An arginine marked one end of the binding site on interleukin-6 from Spermophilus dauricus, placing a positive charge beside a largely nonpolar helical surface. An 84-residue minibinder was mutated against this target, and each mutant was compared with the parent sequence, meaning the best design up to that point. All structures and binding effects were predicted computationally and are not experimental findings.

Target sequence: MERISHVAVSENNLSLPKMTEKDGCFQTGYNRDNCPVRITSGLLEFQVYLRCIRNKFQEGNNRDRAEHVQFSSKALIEILKQEVKDPNKIVFPSPTANIHLLAKLESQNDWQKVMTMQLILSNFEDFLQFTLRAVRKA

Starting binder sequence: NLLTPKEQREHKRNLIKYLINFIKALKKWIKLFRDESNGGGLSAEEVAELEEVERKAKKGVKKNKKELQKLKKIREKNAKAAAQ

Here is the predicted structure of the unmutated complex.
Amino acid sequence: MERISHVAVSENNLSLPKMTEKDGCFQTGYNRDNCPVRITSGLLEFQVYLRCIRNKFQEGNNRDRAEHVQFSSKALIEILKQEVKDPNKIVFPSPTANIHLLAKLESQNDWQKVMTMQLILSNFEDFLQFTLRAVRKA
Amino acid sequence: NLLTPKEQREHKRNLIKYLINFIKALKKWIKLFRDESNGGGLSAEEVAELEEVERKAKKGVKKNKKELQKLKKIREKNAKAAAQ
């Protein structure tokens, strides 16, 4: 008898931003044409996930922390936009894809929601660590 | 977009501090969230240590918000000049 497996959405459907050597932020120098664009685009993509995390808390310390993280990331986006030579290169999240993603995340059970939040925050920390390294090289 | 070399160095230094404090606060939250999810309670000492790191990070971010607002005013001035 076949059973339909309810697989955790966070494990199967997240394409979280990750910087690679091809972004031109780490090797022999900071690529002023590409690196600010890549970092800004990744931070914009994370904003969708950070809003989802904030919305899962009604009040209390975790709500405050989620809001702090969201605002801190928005402020960083504004700073980095000033280094972007060609704003047309910035990749903005698709509104339709975001609605679908948010609906999937909201449908998760409590355990899946916890695992998803941990995954998102861990990947966001990794992205910020790479951003810090890139800024030092700039 | 027209910063003196001194202003450029100051903004880079402030951005690095901002990122360091932001990352520290985020690491603290990830640890707290993971510890809560594993069913373990933190000792009073562990909670106090985590809260102290978080408090320092919030102070650092608040200081950097003033610098971010200065940068925003520079961008607004440059945009106004370019429109003329």

Binder helix 1 lay along the site, from target V135 and R136 to the region around that arginine, R65. Binder helix 2 flanked it, meeting target R65, H68 and the stretch from A75 to Q82.

## Mutant 1: Y18W, K27Q, L32R

In binder helix 1, Y18 contacted target S72 and L76, K27 lay against target E125, and L32 grazed target R65. The triple mutant was predicted to bind about as effectively as the parent sequence. W18 exchanged a hydrogen bond to the S72 backbone for contact with target A75, Q27 hydrogen-bonded to E125, and R32 brought a like charge near R65. Small gains and losses may have cancelled.

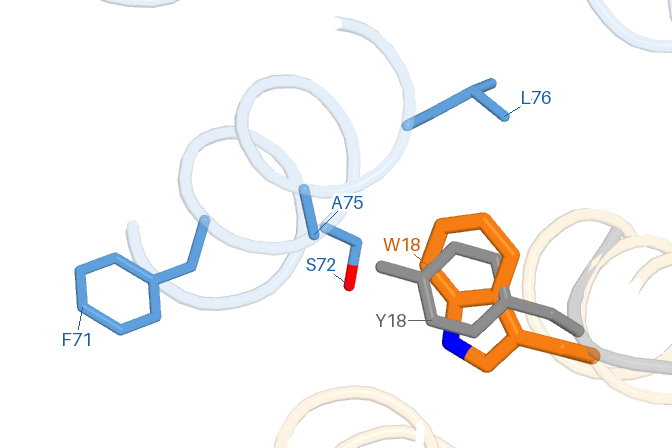
Y18W beside target S72, A75 and L76, with the old side chain gray, the new one orange and target residues blue. These views use one predicted model apiece and draw its polar contacts as dashes; a bond that most other predictions lack is treated as absent in the text.

## Mutant 2: E54K

Binder E54, in helix 2, formed a salt bridge with target R65. With E54K, the complex was expected to form about as readily as before. The lysine made no lasting target contact, suggesting that the bridge had contributed little, as is common for ion pairs exposed to water.

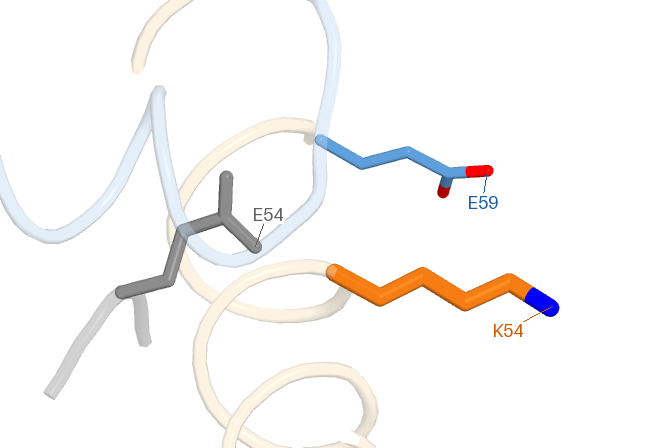
E54K near target E59, with the old binder superimposed on the new pose.

## Mutant 3: E54L, L68F, R75N

Along binder helix 2, E54 paired with target R65, L68 touched target A75, and R75 paired with target E78 while contacting Q82. The predicted consequence for complex formation was negligible. Both salt bridges disappeared, while F68 rested on target E78 and I79 and N75 hydrogen-bonded to Q82. Either the bridges were dispensable or the new contacts offset them.

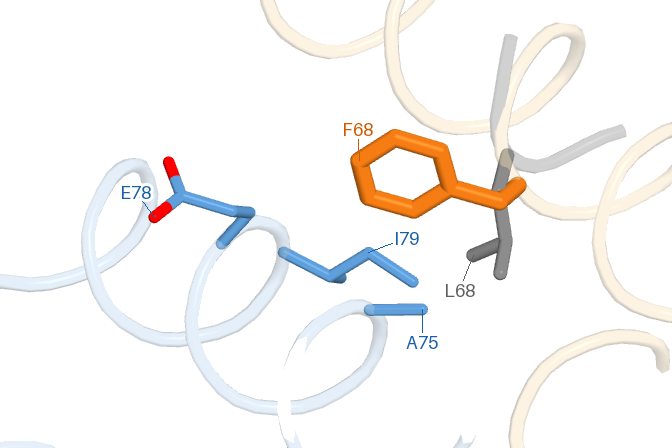
L68F beside target A75, E78 and I79.

## Mutant 4: I23N

Binder I23, in the middle of helix 1, contacted target L128, Q129 and L132. After I23N, the modelled interface was plausibly as stable as before. Asparagine retained only L128, but new hydrogen bonds from binder N64 and R75 to target A75 and Q82, respectively, may have compensated.

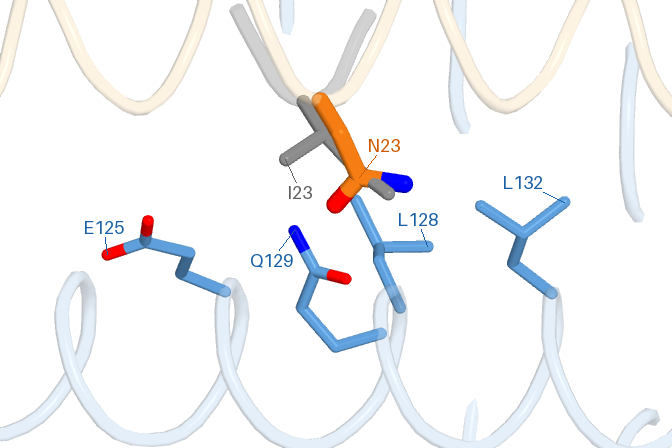
I23N among target L128, Q129 and L132.

## Mutant 5: F33L

Binder F33, late in helix 1, sat against target F57, M117 and Q118. After F33L, the binder was predicted to hold the target more tightly, and this mutant became the parent sequence. Leucine kept only M117, so local contacts did not explain the gain. A smaller side chain may have let the helices settle better, although the accompanying hydrogen bonds from binder N64 and R75 had also appeared in mutant 4 without net benefit.

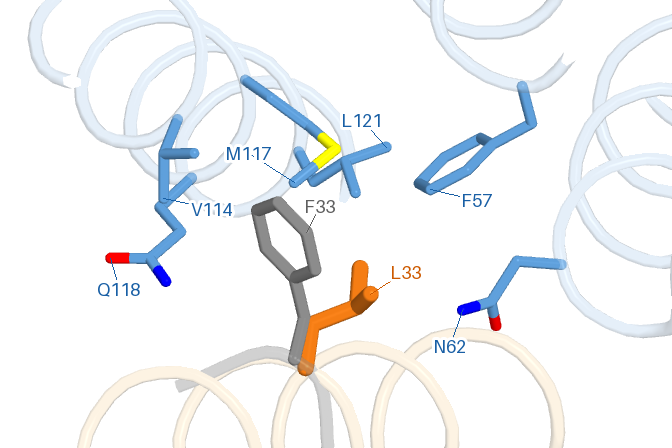
F33L among target F57, M117, Q118 and L121.

## Mutant 6: W29E, R34Q, A57N

Binder W29 hydrogen-bonded to target N62 and nestled among R65, A66, V69 and L121. Binder R34 bonded to target S122, and A57 in helix 2 brushed target H68. This mutant was a weaker predicted binder than the parent sequence. E29 retained only R65 and Q34 lost the S122 bond, although N57 bonded to target H68 and S72. Replacing a large ring with a carboxylate beside nonpolar residues was a likely cost, but was not tested alone.

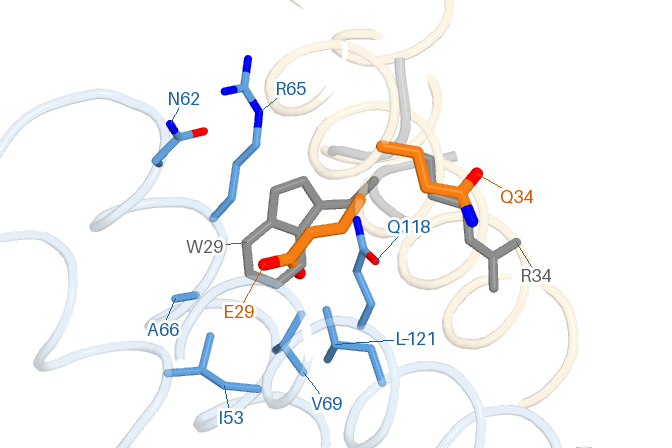
W29E and R34Q near target N62, R65, V69, Q118 and L121.

## Mutant 7: L19M, L32P, N38V

In binder helix 1, L19 contacted target L76, T131, L132 and V135, L32 skimmed target N62 and R65, and N38 had no consistent partner. With these mutations, the complex was expected to form less readily. M19 traded V135 for target L128, neither P32 nor V38 engaged the target, and the binder shifted. Proline, which lacks the amide hydrogen a helix needs, was a plausible but unproven cause.

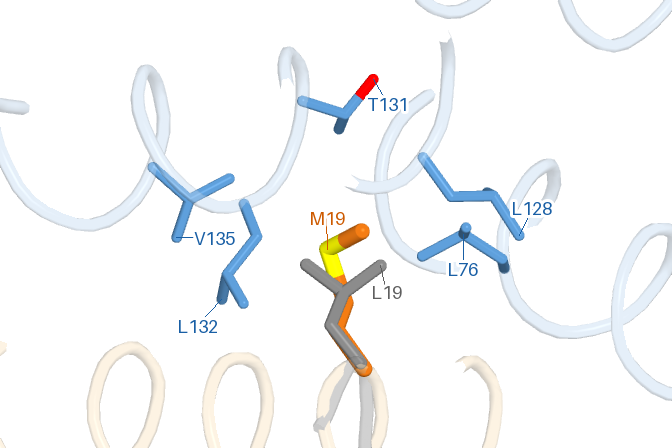
L19M among target L76, L128, T131, L132 and V135.

## Mutant 8: W29F

Binder W29 spanned target R65, A66, V69 and L121 and donated a hydrogen bond to N62. The computed consequence of W29F was a loss in complex formation. Phenylalanine could not make that bond and no longer reached L121. These losses apparently outweighed a new bond from binder E36 to target N62.

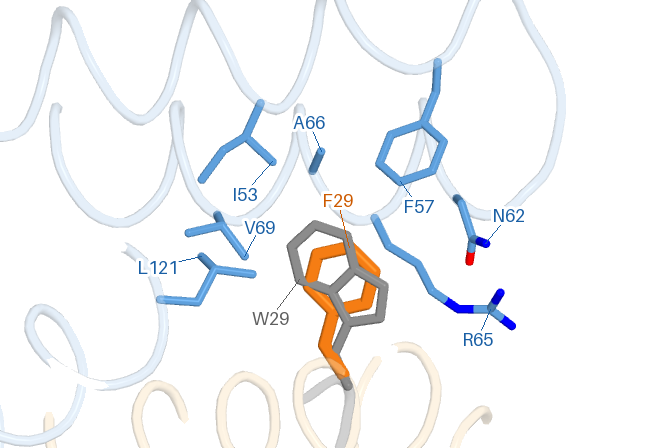
W29F among target N62, R65, A66, V69 and L121.

## Mutant 9: L15V, I16Q, L68F

Binder L15 touched target I79 and V135, I16 touched target L132, V135 and R136, and L68 now met target E78, I79 and Q82. The mutated interface was modelled as roughly equal in stability. V15 and F68 both lost I79, and Q16 lost V135, suggesting that this end of the interface tolerated looser packing.

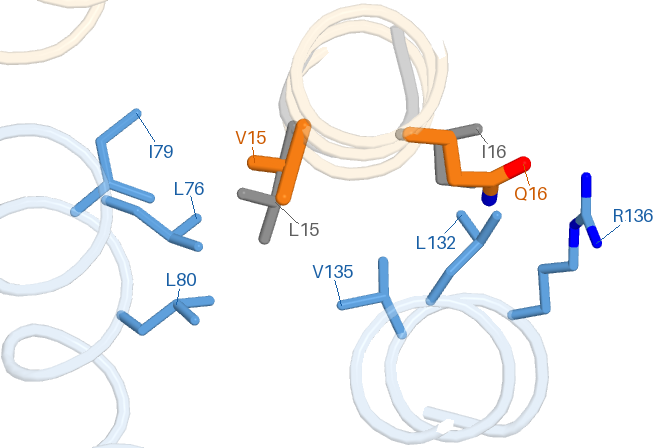
I16Q and L15V near target I79, L132, V135 and R136.

## Mutant 10: K27T, E36H, R75L

Binder K27 lay against target E125, E36 lightly touched target N62, and R75 hydrogen-bonded to target Q82. The mutant was predicted to hold the target more loosely than the parent sequence did. T27 bonded to E125, H36 found no stable partner, and L75 touched Q82 without bonding. Losing that bond, which asparagine had supplied in mutant 3, may have contributed, though the mutations were not separated.

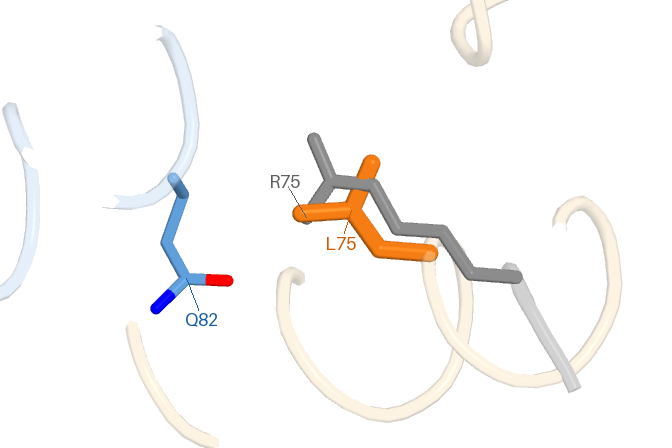
R75L beside target Q82.

## Mutant 11: W29F, K58I, E67K

Binder W29 occupied the patch formed by target N62, R65, A66, V69 and L121. In helix 2, K58 touched target H68 and E67 had no regular target contact. This mutant was a far stronger predicted binder and became the parent sequence.

Unlike in mutant 8, F29 reached L121, as did binder L26, while binder E36 again bonded to N62. I58 lay against H68, and K67 remained unengaged. Because W29F alone had been unfavorable, the gain evidently required one or both helix 2 mutations, perhaps through an adjustment in how the helices sat.

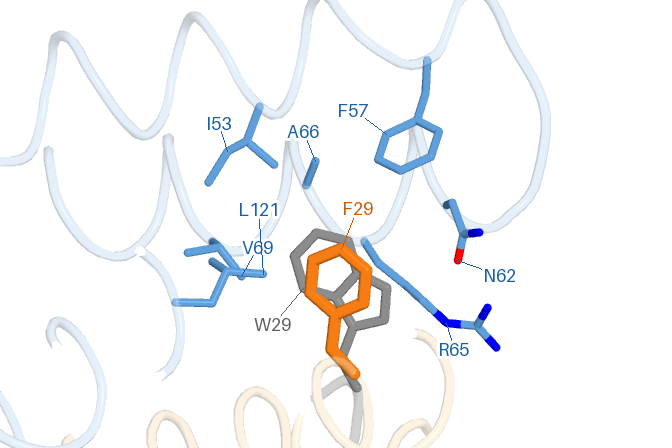
W29F beside target N62, R65, A66, V69 and L121.

## Mutant 12: K27R

Binder K27 rested against target E125. With K27R, the complex was expected to form about as readily as that of the parent sequence. Arginine added a salt bridge to E125, but the cost of stripping water from both charges may have offset their attraction.

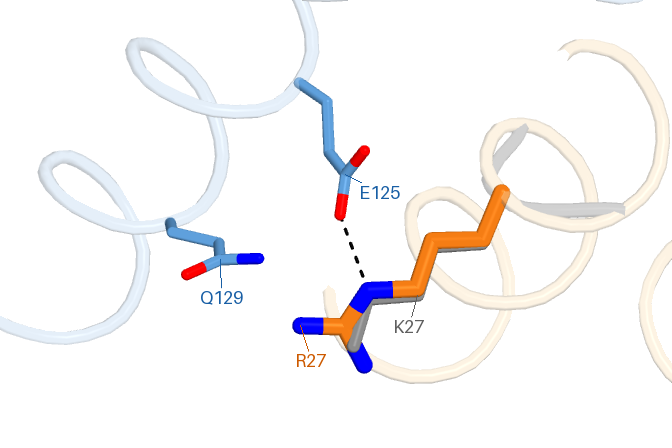
K27R near target E125 and Q129.

## Mutant 13: F22N, L26I, R34T

At the center of binder helix 1, F22 contacted target V69, S72, S73, F124 and L128, and L26 contacted target V69, L121, F124 and E125. Binder R34 met target Q118 and S122. The predicted consequence was a large loss in complex formation. N22 lost V69, S73 and F124, whereas I26 kept the leucine's partners and T34 bonded to Q118 instead of S122. Removing the ring from the nonpolar center seemed the likeliest cause, although no mutant isolated it.

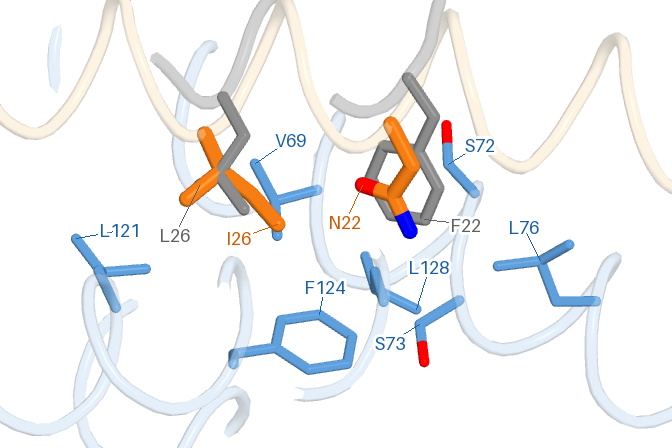
F22N and L26I among target V69, S72, L121, F124 and L128.

## Mutant 14: L15I

Binder L15 touched only target V135 in this parent sequence. After L15I, the computed interface was plausibly as stable as before. Isoleucine additionally reached target I79 and L80. Together with mutant 9, this suggested that several aliphatic side chains served equally well here.

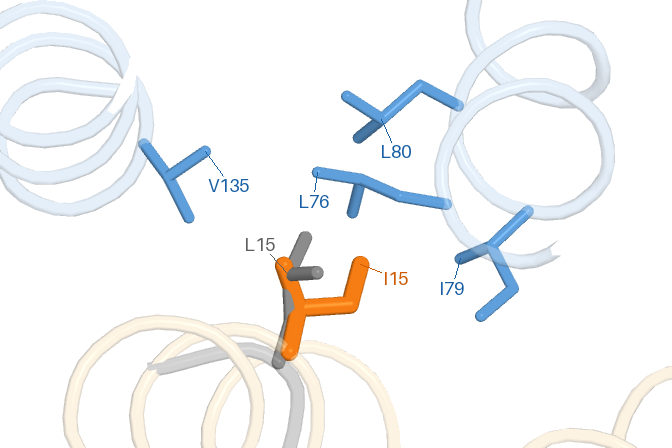
L15I among target I79, L80 and V135.

## Mutant 15: F29V, I58Y, V61K

Binder F29 covered target R65, A66, V69 and L121, while binder I58 and V61 both met target H68. The mutant was predicted to hold the target far more loosely. V29 reached only R65, Y58 and K61 lost H68, and the binder moved. Both helices had given up packing at once, which probably explained the decline but left each mutation's share unknown.

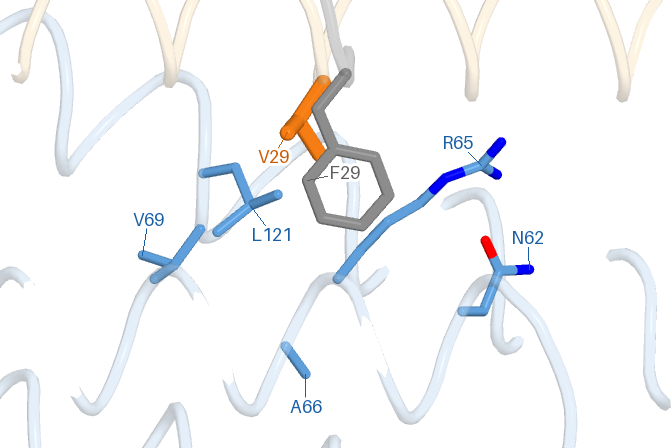
F29V near target R65, A66, V69 and L121.

## Mutant 16: F29Y, E36N, E51R

Binder F29 filled the patch beside target R65, E36 hydrogen-bonded to target N62, and E51 in helix 2 formed a salt bridge with R65. This mutant was a far weaker predicted binder. Y29 preserved the ring's contacts and bonded to target Q58, but N36 and R51 disengaged, the pose changed, and binder E54 also lost R65. Either the added hydroxyl or the disrupted polar contacts could have been responsible.

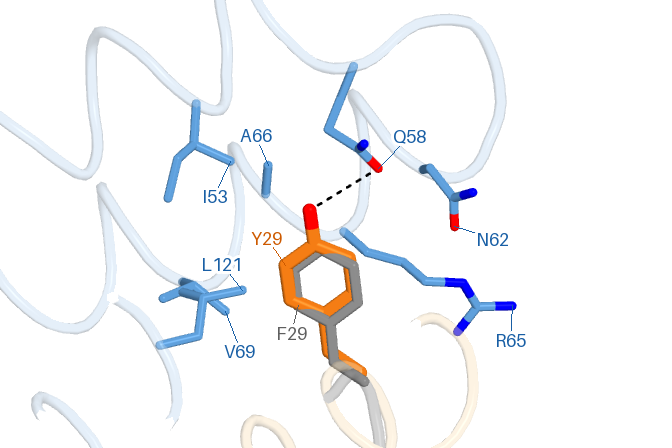
F29Y among target Q58, R65, A66, V69 and L121.

## Mutant 17: L32S

Binder L32, in helix 1, made only glancing contact with target R65. With L32S, the complex was expected to form far less readily. Serine hydrogen-bonded to target N62 and R65, but the binder was displaced, and its R34 and S37 lost their bonds to target S122 and Q118. Leucine may have supported the helix's shape or placement, a role that long, helix-favoring arginine could fill in mutant 1 but serine and proline might not.

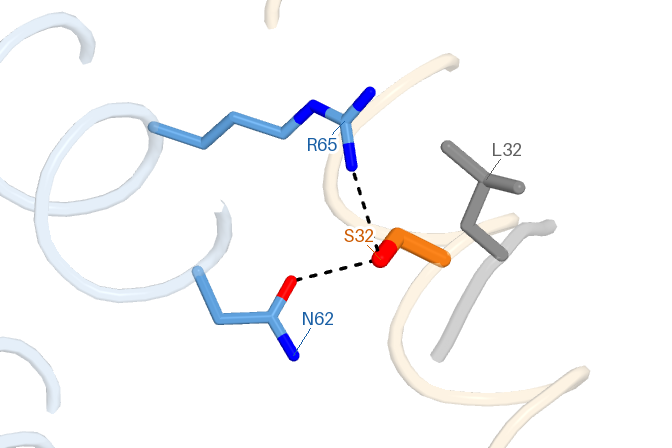
L32S beside target N62 and R65.

## Final design and target preferences

Mutant 11 was the best design overall. It carried W29F, F33L, K58I and E67K and was predicted to bind far better than the starting binder, with a confidently modelled interface.

Final binder sequence: NLLTPKEQREHKRNLIKYLINFIKALKKFIKLLRDESNGGGLSAEEVAELEEVERKAIKGVKKNKKKLQKLKKIREKNAKAAAQ

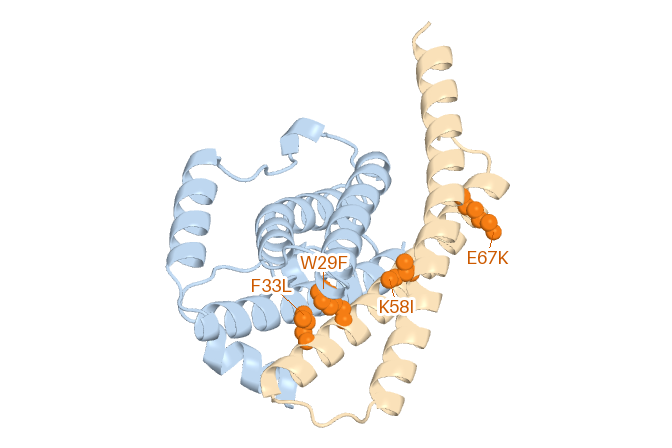
The final complex, with the target pale blue, the binder pale orange and side chains that differ from the start as orange spheres.

The predictions favored a continuous nonpolar face on binder helix 1, with L19, F22, L26 and F29 covering target V69, L76, L121, F124, L128 and L132. Aromatic rings appeared preferable at binder positions 22 and 29, although phenylalanine surpassed tryptophan at 29 only alongside K58I and E67K. Leucine was favored over phenylalanine at 33, as was a helix-forming residue at 32. Around this core, the best model placed binder I58 and V61 against target H68, acidic side chains near target N62 and R65, and a hydrogen-bond donor at binder position 75 beside target Q82.

Binder positions 15, 16, 18, 23, 27, 54 and 68 accepted substitutions with little predicted effect, and extra contacts there brought no clear gain. The predictions disfavored serine at 32 and, on evidence from combined mutations only, proline at 32, a small polar residue at 22, small or charged residues at 29, and the loss of contacts around target N62, R65 and H68.